Substitutions in a nanobody modelled against a bacterial radical SAM protein

The starting design is a 121-residue nanobody set against a bacterial radical SAM core domain-containing protein. Its CDR2 lies across target strands, CDR3 reaches a neighbouring helix, and CDR1 and the framework add contacts. All structures are model-generated, and every effect on binding is predicted from them rather than measured.

Target: MYANTRNILGKSLDELIQLREAGLGILYLGIESGDDELLTWMRKGATAAEMTEAGRKVTEAGIKLSVTVLLGIGGAGKSMEHARATGKLLSTIDPDYVGALTVMIVKGTPLYDLQQQGTFNLPSPFEILSELAEMLSHTEMTRGLFFANHASNYLPVRVRMPAERDEAVEMIRKFVSEGDVSSLKPEGIRRL

Starting design: QVQLVETGGGSVQAGDSLTLSCAASERISSFDELGWYRQVPGKEREPVAALEVEPDFTNYADSVEGRFTISRDNAKNTMYLRMSSLKPEDTAVYYCAAKRFRSPLNPDVYWGQGTQVTVSS

This is the structural model for those sequences.
Amino acid sequence: MYANTRNILGKSLDELIQLREAGLGILYLGIESGDDELLTWMRKGATAAEMTEAGRKVTEAGIKLSVTVLLGIGGAGKSMEHARATGKLLSTIDPDYVGALTVMIVKGTPLYDLQQQGTFNLPSPFEILSELAEMLSHTEMTRGLFFANHASNYLPVRVRMPAERDEAVEMIRKFVSEGDVSSLKPEGIRRL
Amino acid sequence: QVQLVETGGGSVQAGDSLTLSCAASERISSFDELGWYRQVPGKEREPVAALEVEPDFTNYADSVEGRFTISRDNAKNTMYLRMSSLKPEDTAVYYCAAKRFRSPLNPDVYWGQGTQVTVSS
């Protein structure tokens, strides 16, 4: 079931437990960023603290929690701040699953217009990967998966948390430091 | 040896719907990720839809969001791509894929042989 922070906060713990008993095994929550300035800018309608409260309530009800975050949503200028804040938020929530999606700028959307006006600069592919590594390095999960292998991502990444986190961070950072653009080539789909 | 076989391709008119099927030789639940990709001649193969088997999470390319649905049927060892509101721009060879990760950045990727979808205006 997909939900938003307002929907979850509007339910009591008992109501969530009733949903679990009725067969709700997993809840999907978009959080996008842990940076309150970015959350305000994108008009998310929830703060990091509110998303923490919502996420913890879901897991307390015995429902699995899958969350989504957006790579690149802070642009080139806020990439690292976004990464660190989001890693801290994820650590506080401790979800069962994290899916990282790369922001795509599509003609006809508000983000496309901002880019055309020069008020938003999408991070480069290597900057996106550095952002992912920074976010992951700040993410403490006691269990579950952190994945970034969706259609919008540049490289397939699937990390068993906590055991594989440091290995994954090291692999991503090494890939970035080698600077091999051919490894990100569009045919990278064959590597996906 | 993993084998994936696409069926259901064909020619349709703009606005029509079409469902692609992809039968797997192994349990579909044994993979980490399932996906559909497409390729226009002379262009790079591009991702269309992905399904993370655990936690059954789906993601779509922006160009197909709201029109296409990836799904799976574990009992039939089959994944699907339901395509609605088809546009001429959706004309391509469609490939199913399955992934199994050996380590965080190292998937083994298995591909189908492709099925043609042609959408006339």

Numbering is sequential along each chain, not by an antibody scheme. Residues belong to the nanobody unless assigned to the target. Each design is compared with the parent sequence, the best so far.

The first substitution, N106I, replaces a CDR3 asparagine that only grazes target Met171. Predicted affinity is essentially unchanged, and the parent sequence stays. Isoleucine does pack against Met171, but the added nonpolar contact apparently brings little.

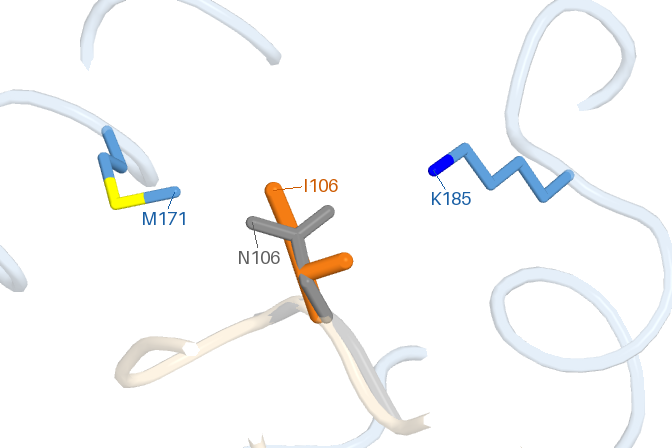
N106I beside target Met171 and Lys185, with the old side chain gray, the new one orange and target residues blue. Each close-up shows one of several predicted models, with close polar atoms joined by dashes; only those that persist from model to model count as bonds in the text.

K99M alters a CDR3 lysine that rests on target Leu192 and hydrogen-bonds to its backbone. The design is a poorer predicted binder and is dropped. Methionine makes no lasting contact, and Asn59 loses its bond to the target Ala151 backbone. Whether these losses or methionine itself cause the decline is unclear.

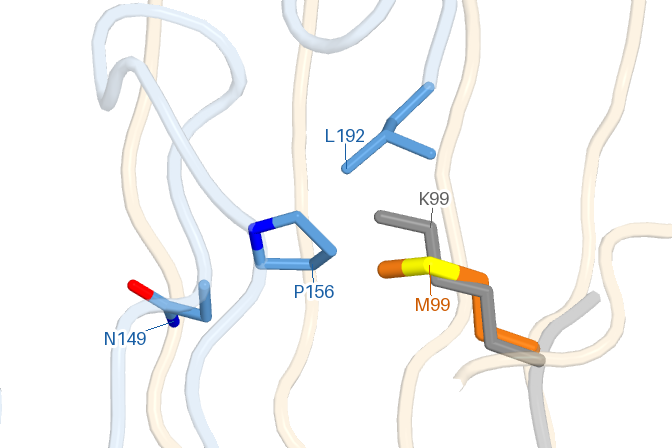
K99M with target Asn149, Pro156 and Leu192.

In CDR2, N59S replaces an asparagine that lies against target His150 and bonds to the backbone of target Ala151. Predicted affinity increases, and this design becomes the parent sequence. Serine keeps the packing and hydrogen-bonds to His150, suggesting that a short polar group suits this loop. Relief of a like-charge approach between Glu44 and target Glu187 may also help.

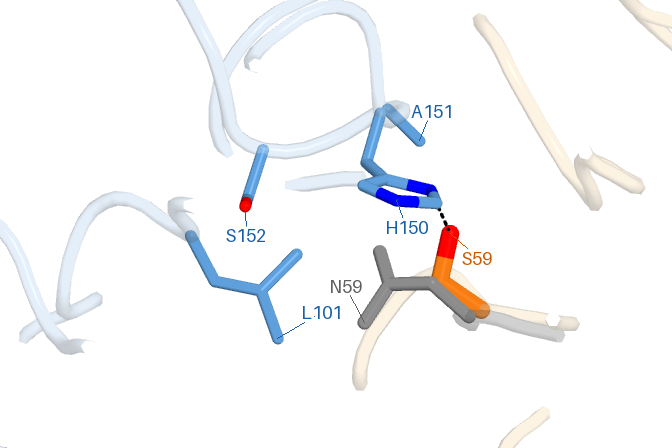
N59S with target Leu101, His150, Ala151 and Ser152.

Pro55 in CDR2 sits against target Tyr97 and Phe147, its backbone bonded to target Tyr28. P55F is strongly disfavored by the calculation and is discarded. The nanobody shifts, phenylalanine lands on target Gly144 and Leu145, and Glu54 loses target Tyr97 while pairing with target Arg160. The ring is probably too large for the original site.

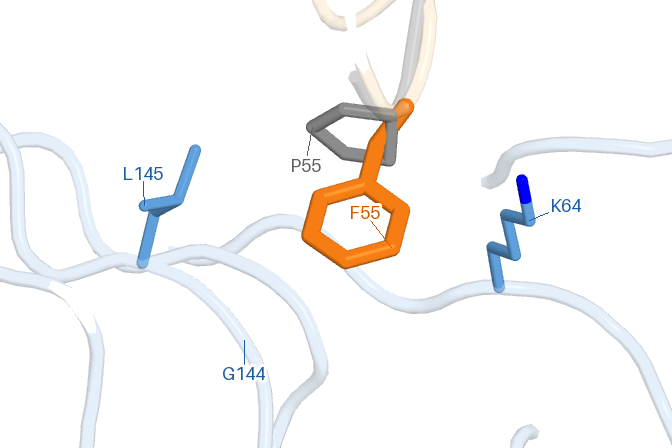
P55F with target Lys64, Gly144 and Leu145, the old binder laid onto the new pose.

S59K exchanges the serine bonded to target His150 for a long, positive side chain. It comes out behind in the prediction, so serine stays. Lysine merely brushes target Asn149, while Pro55 and Phe57 lose contacts with target Tyr28 and Phe147, respectively. A poor fit here seems to disturb the rest of CDR2.

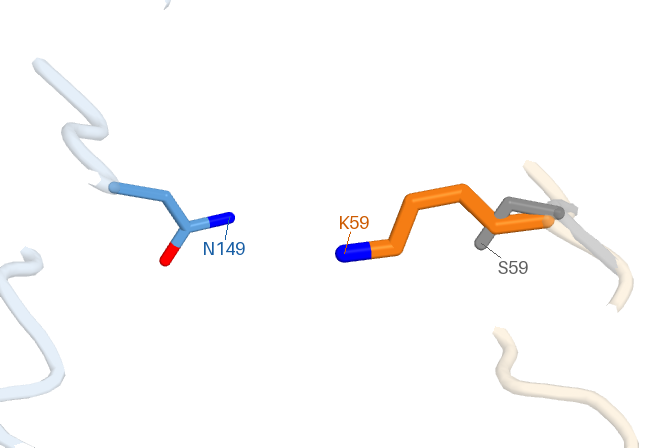
S59K near target Asn149, the old binder laid onto the new pose.

F57L changes a CDR2 ring nestled against target Tyr28 and Phe147. The predicted effect is negative, and Phe57 is retained. Leucine reaches both residues but presumably matches their aromatic surfaces less well. Lys99 also comes near the like-charged target Lys185.

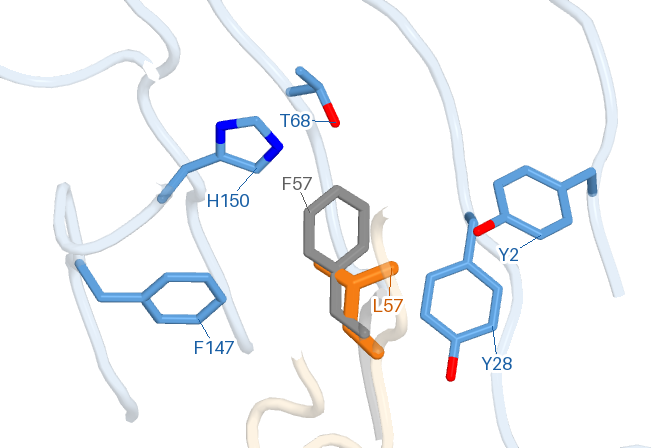
F57L with target Tyr28 and Phe147 among the surrounding residues.

Glu54, also in CDR2, hydrogen-bonds to target Tyr97 and packs against it and target Leu145. With E54D, predicted affinity decreases sharply, and the parent sequence stands. Aspartate preserves the charge and the Tyr97 bond but misses Leu145, and Ser59 loses its bond to target His150. Glutamate's extra reach appears to matter.

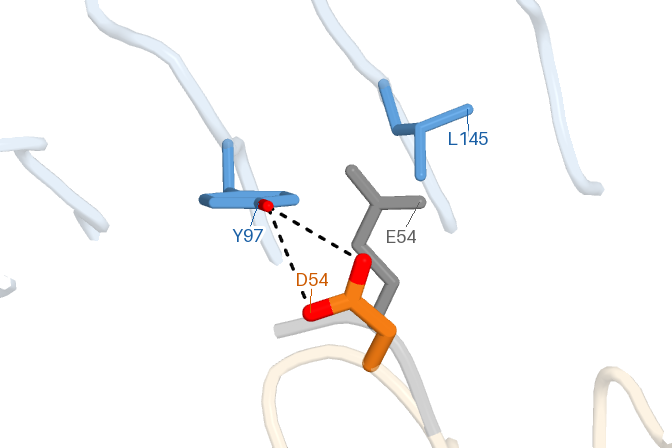
E54D with target Tyr97 and Leu145.

F101E puts an acid in place of the CDR3 ring that covers target Asn149, Pro156, Val157 and Arg158. The design comes out far behind in the prediction and is set aside. No reliable pose emerges, so its contacts are unknown. Losing a broad nonpolar surface is a plausible cause, despite the positive arginine nearby.

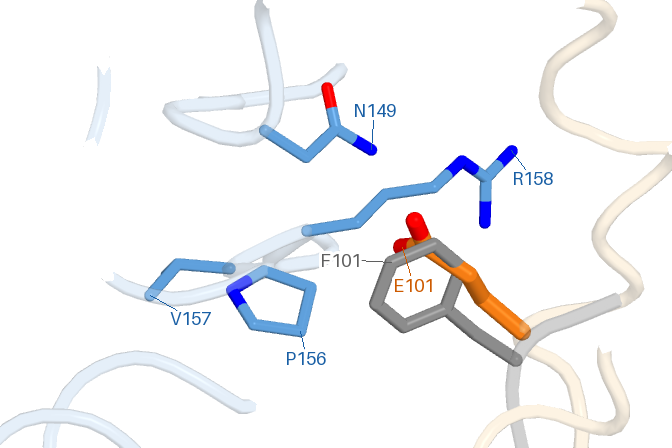
F101E with target Asn149, Pro156, Val157 and Arg158, the variant laid onto the earlier design's pose.

D56W enlarges a CDR2 residue that scarcely meets target Tyr28. The calculation disfavors it, and Asp56 remains. The new residue bonds to Tyr28 through its backbone, but Phe57 slips off that tyrosine and Ser59 loses its bond to target His150. The bulky ring may unsettle its neighbours without adding packing of its own.

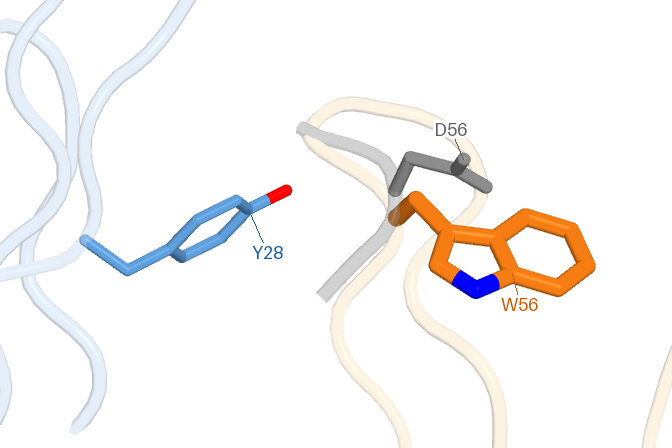
D56W beside target Tyr28.

In CDR1, Asp32 packs against target Arg158 and forms a salt bridge with it. D32P is a much poorer predicted binder and is not kept. Proline still touches the arginine but cannot pair with its charge. That loss probably explains much of the decline, though proline may also constrain the loop.

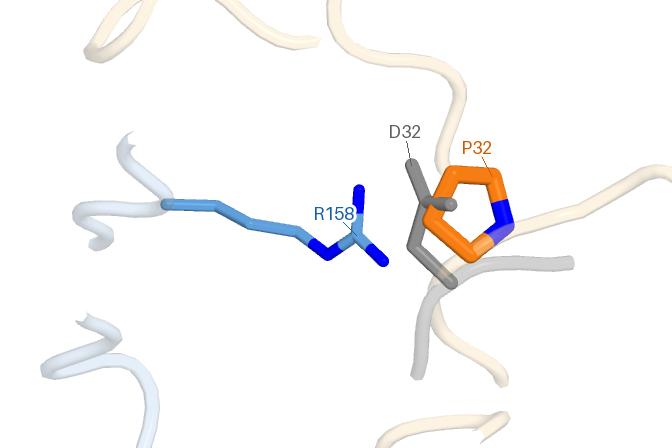
D32P beside target Arg158.

S103V replaces a CDR3 serine in glancing contact with target Glu167 and Met171. Predicted affinity decreases, leaving the parent sequence in place. Valine packs on Met171, but the pose moves, breaking hydrogen bonds from Glu33 to target Asn149 and from Pro55 to target Tyr28. These losses seem to outweigh the gains, which include a Glu54 salt bridge to target Arg160.

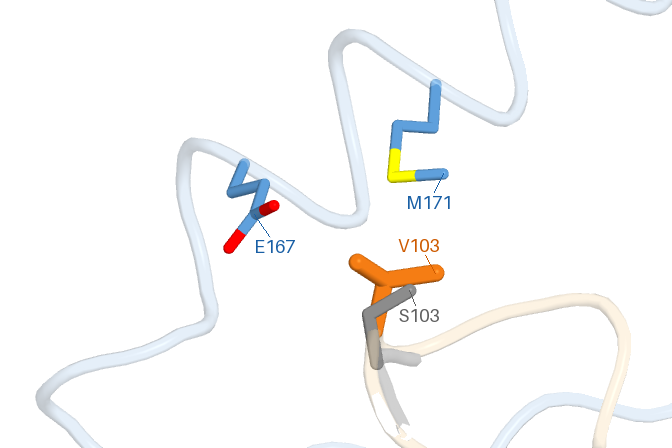
S103V with target Glu167 and Met171.

P55A returns to the proline that packs on target Tyr97 and Phe147 and bonds through its backbone to target Tyr28. The design comes out ahead in the prediction and becomes the parent sequence. Alanine keeps all these contacts in a shifted pose, where Glu54 gains a salt bridge to target Arg158, although Glu33 and Ser59 lose hydrogen bonds. A small residue without proline's ring may let CDR2 settle more favorably.

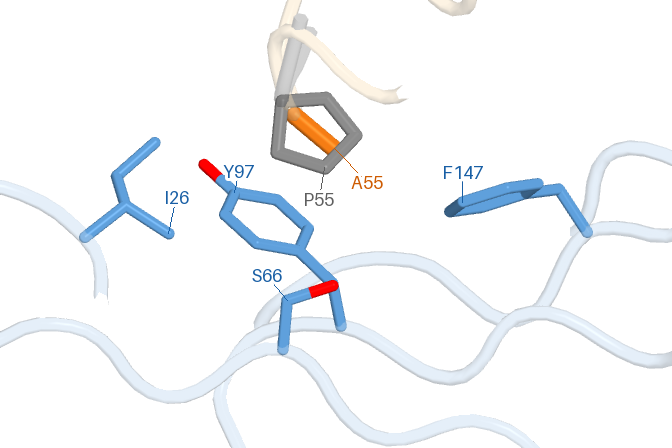
P55A with target Ile26, Ser66, Tyr97 and Phe147.

K99A trims the lysine that still bonds to the target Leu192 backbone. The predicted effect is neutral, and lysine is kept. Alanine hardly reaches Leu192, so the bond appears dispensable in this parent sequence, and its loss alone may not explain the K99M result.

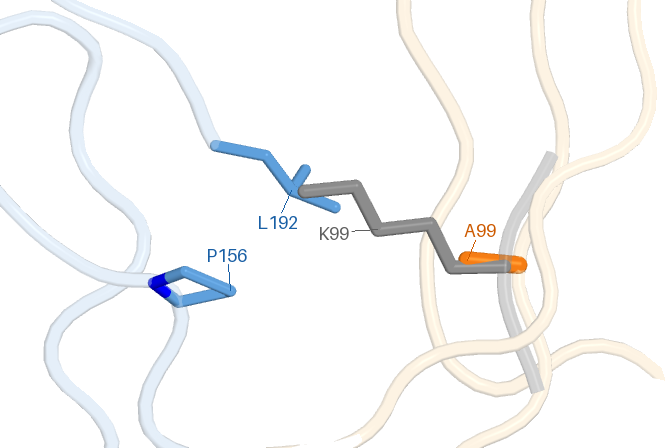
K99A with target Pro156 and Leu192.

Pro104 in CDR3 makes a backbone-to-backbone hydrogen bond with target Arg158 and lies against the target helix at Glu164, Glu167, Ala168 and Met171. The predicted effect of P104L is strongly negative, so proline stays. Leucine retains these contacts, and only a Tyr60 backbone bond to target His150 is lost. The contacts explain little, but proline's rigid, compact shape may be important.

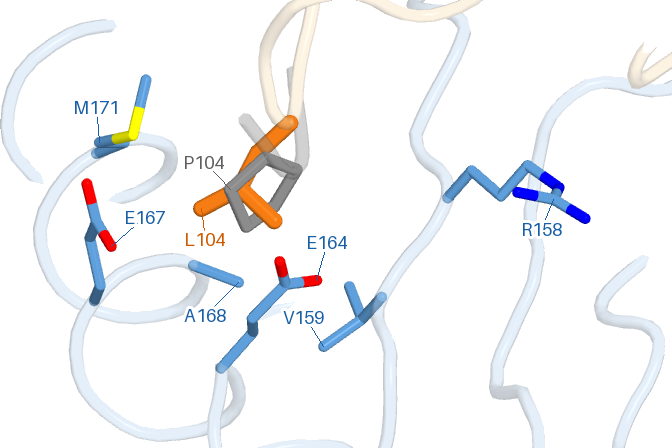
P104L with target Arg158, Val159, Glu164, Glu167, Ala168 and Met171.

A55L lengthens the alanine lodged against target Tyr97 and Phe147 and backbone-bonded to target Tyr28. This design is a far poorer predicted binder and is dropped. Leucine keeps the packing, but residues 55 and 56 both lose their backbone bonds to Tyr28. As with phenylalanine, crowding is the likely cause.

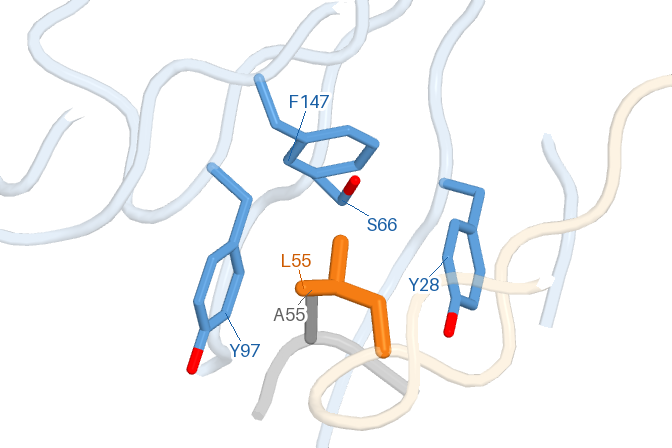
A55L with target Tyr28, Ser66, Tyr97 and Phe147.

The best design overall carries N59S and P55A. Its predicted affinity is far above that of the starting design, and its interface is modelled with confidence.

Final design: QVQLVETGGGSVQAGDSLTLSCAASERISSFDELGWYRQVPGKEREPVAALEVEADFTSYADSVEGRFTISRDNAKNTMYLRMSSLKPEDTAVYYCAAKRFRSPLNPDVYWGQGTQVTVSS

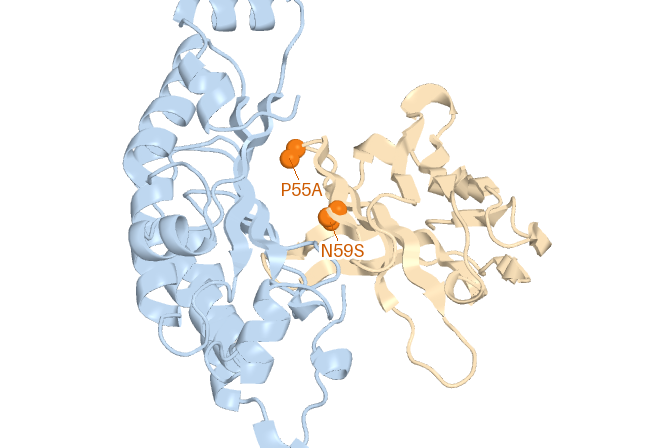
The final complex, with the target pale blue, the nanobody pale orange and the side chains changed by N59S and P55A as orange spheres.

Against this target, the predictions favor acidic residues around its Arg158 and Arg160, supplied by nanobody Asp32, Glu52 and Glu54, with glutamate's full length at 54. The target's aromatic patch of Tyr28, Tyr97 and Phe147 is best met by a small residue at 55 and phenylalanine at 57, and its His150 by a short polar residue at 59. In CDR3, the predictions favor keeping Phe101 over target Pro156 and Arg158, and Pro104 against the helix. They disfavor bulk at 55, tryptophan at 56, lysine at 59, proline at 32, methionine at 99 and an acid at 101. Extra nonpolar contact with target Met171 from position 103 or 106 brings no predicted gain.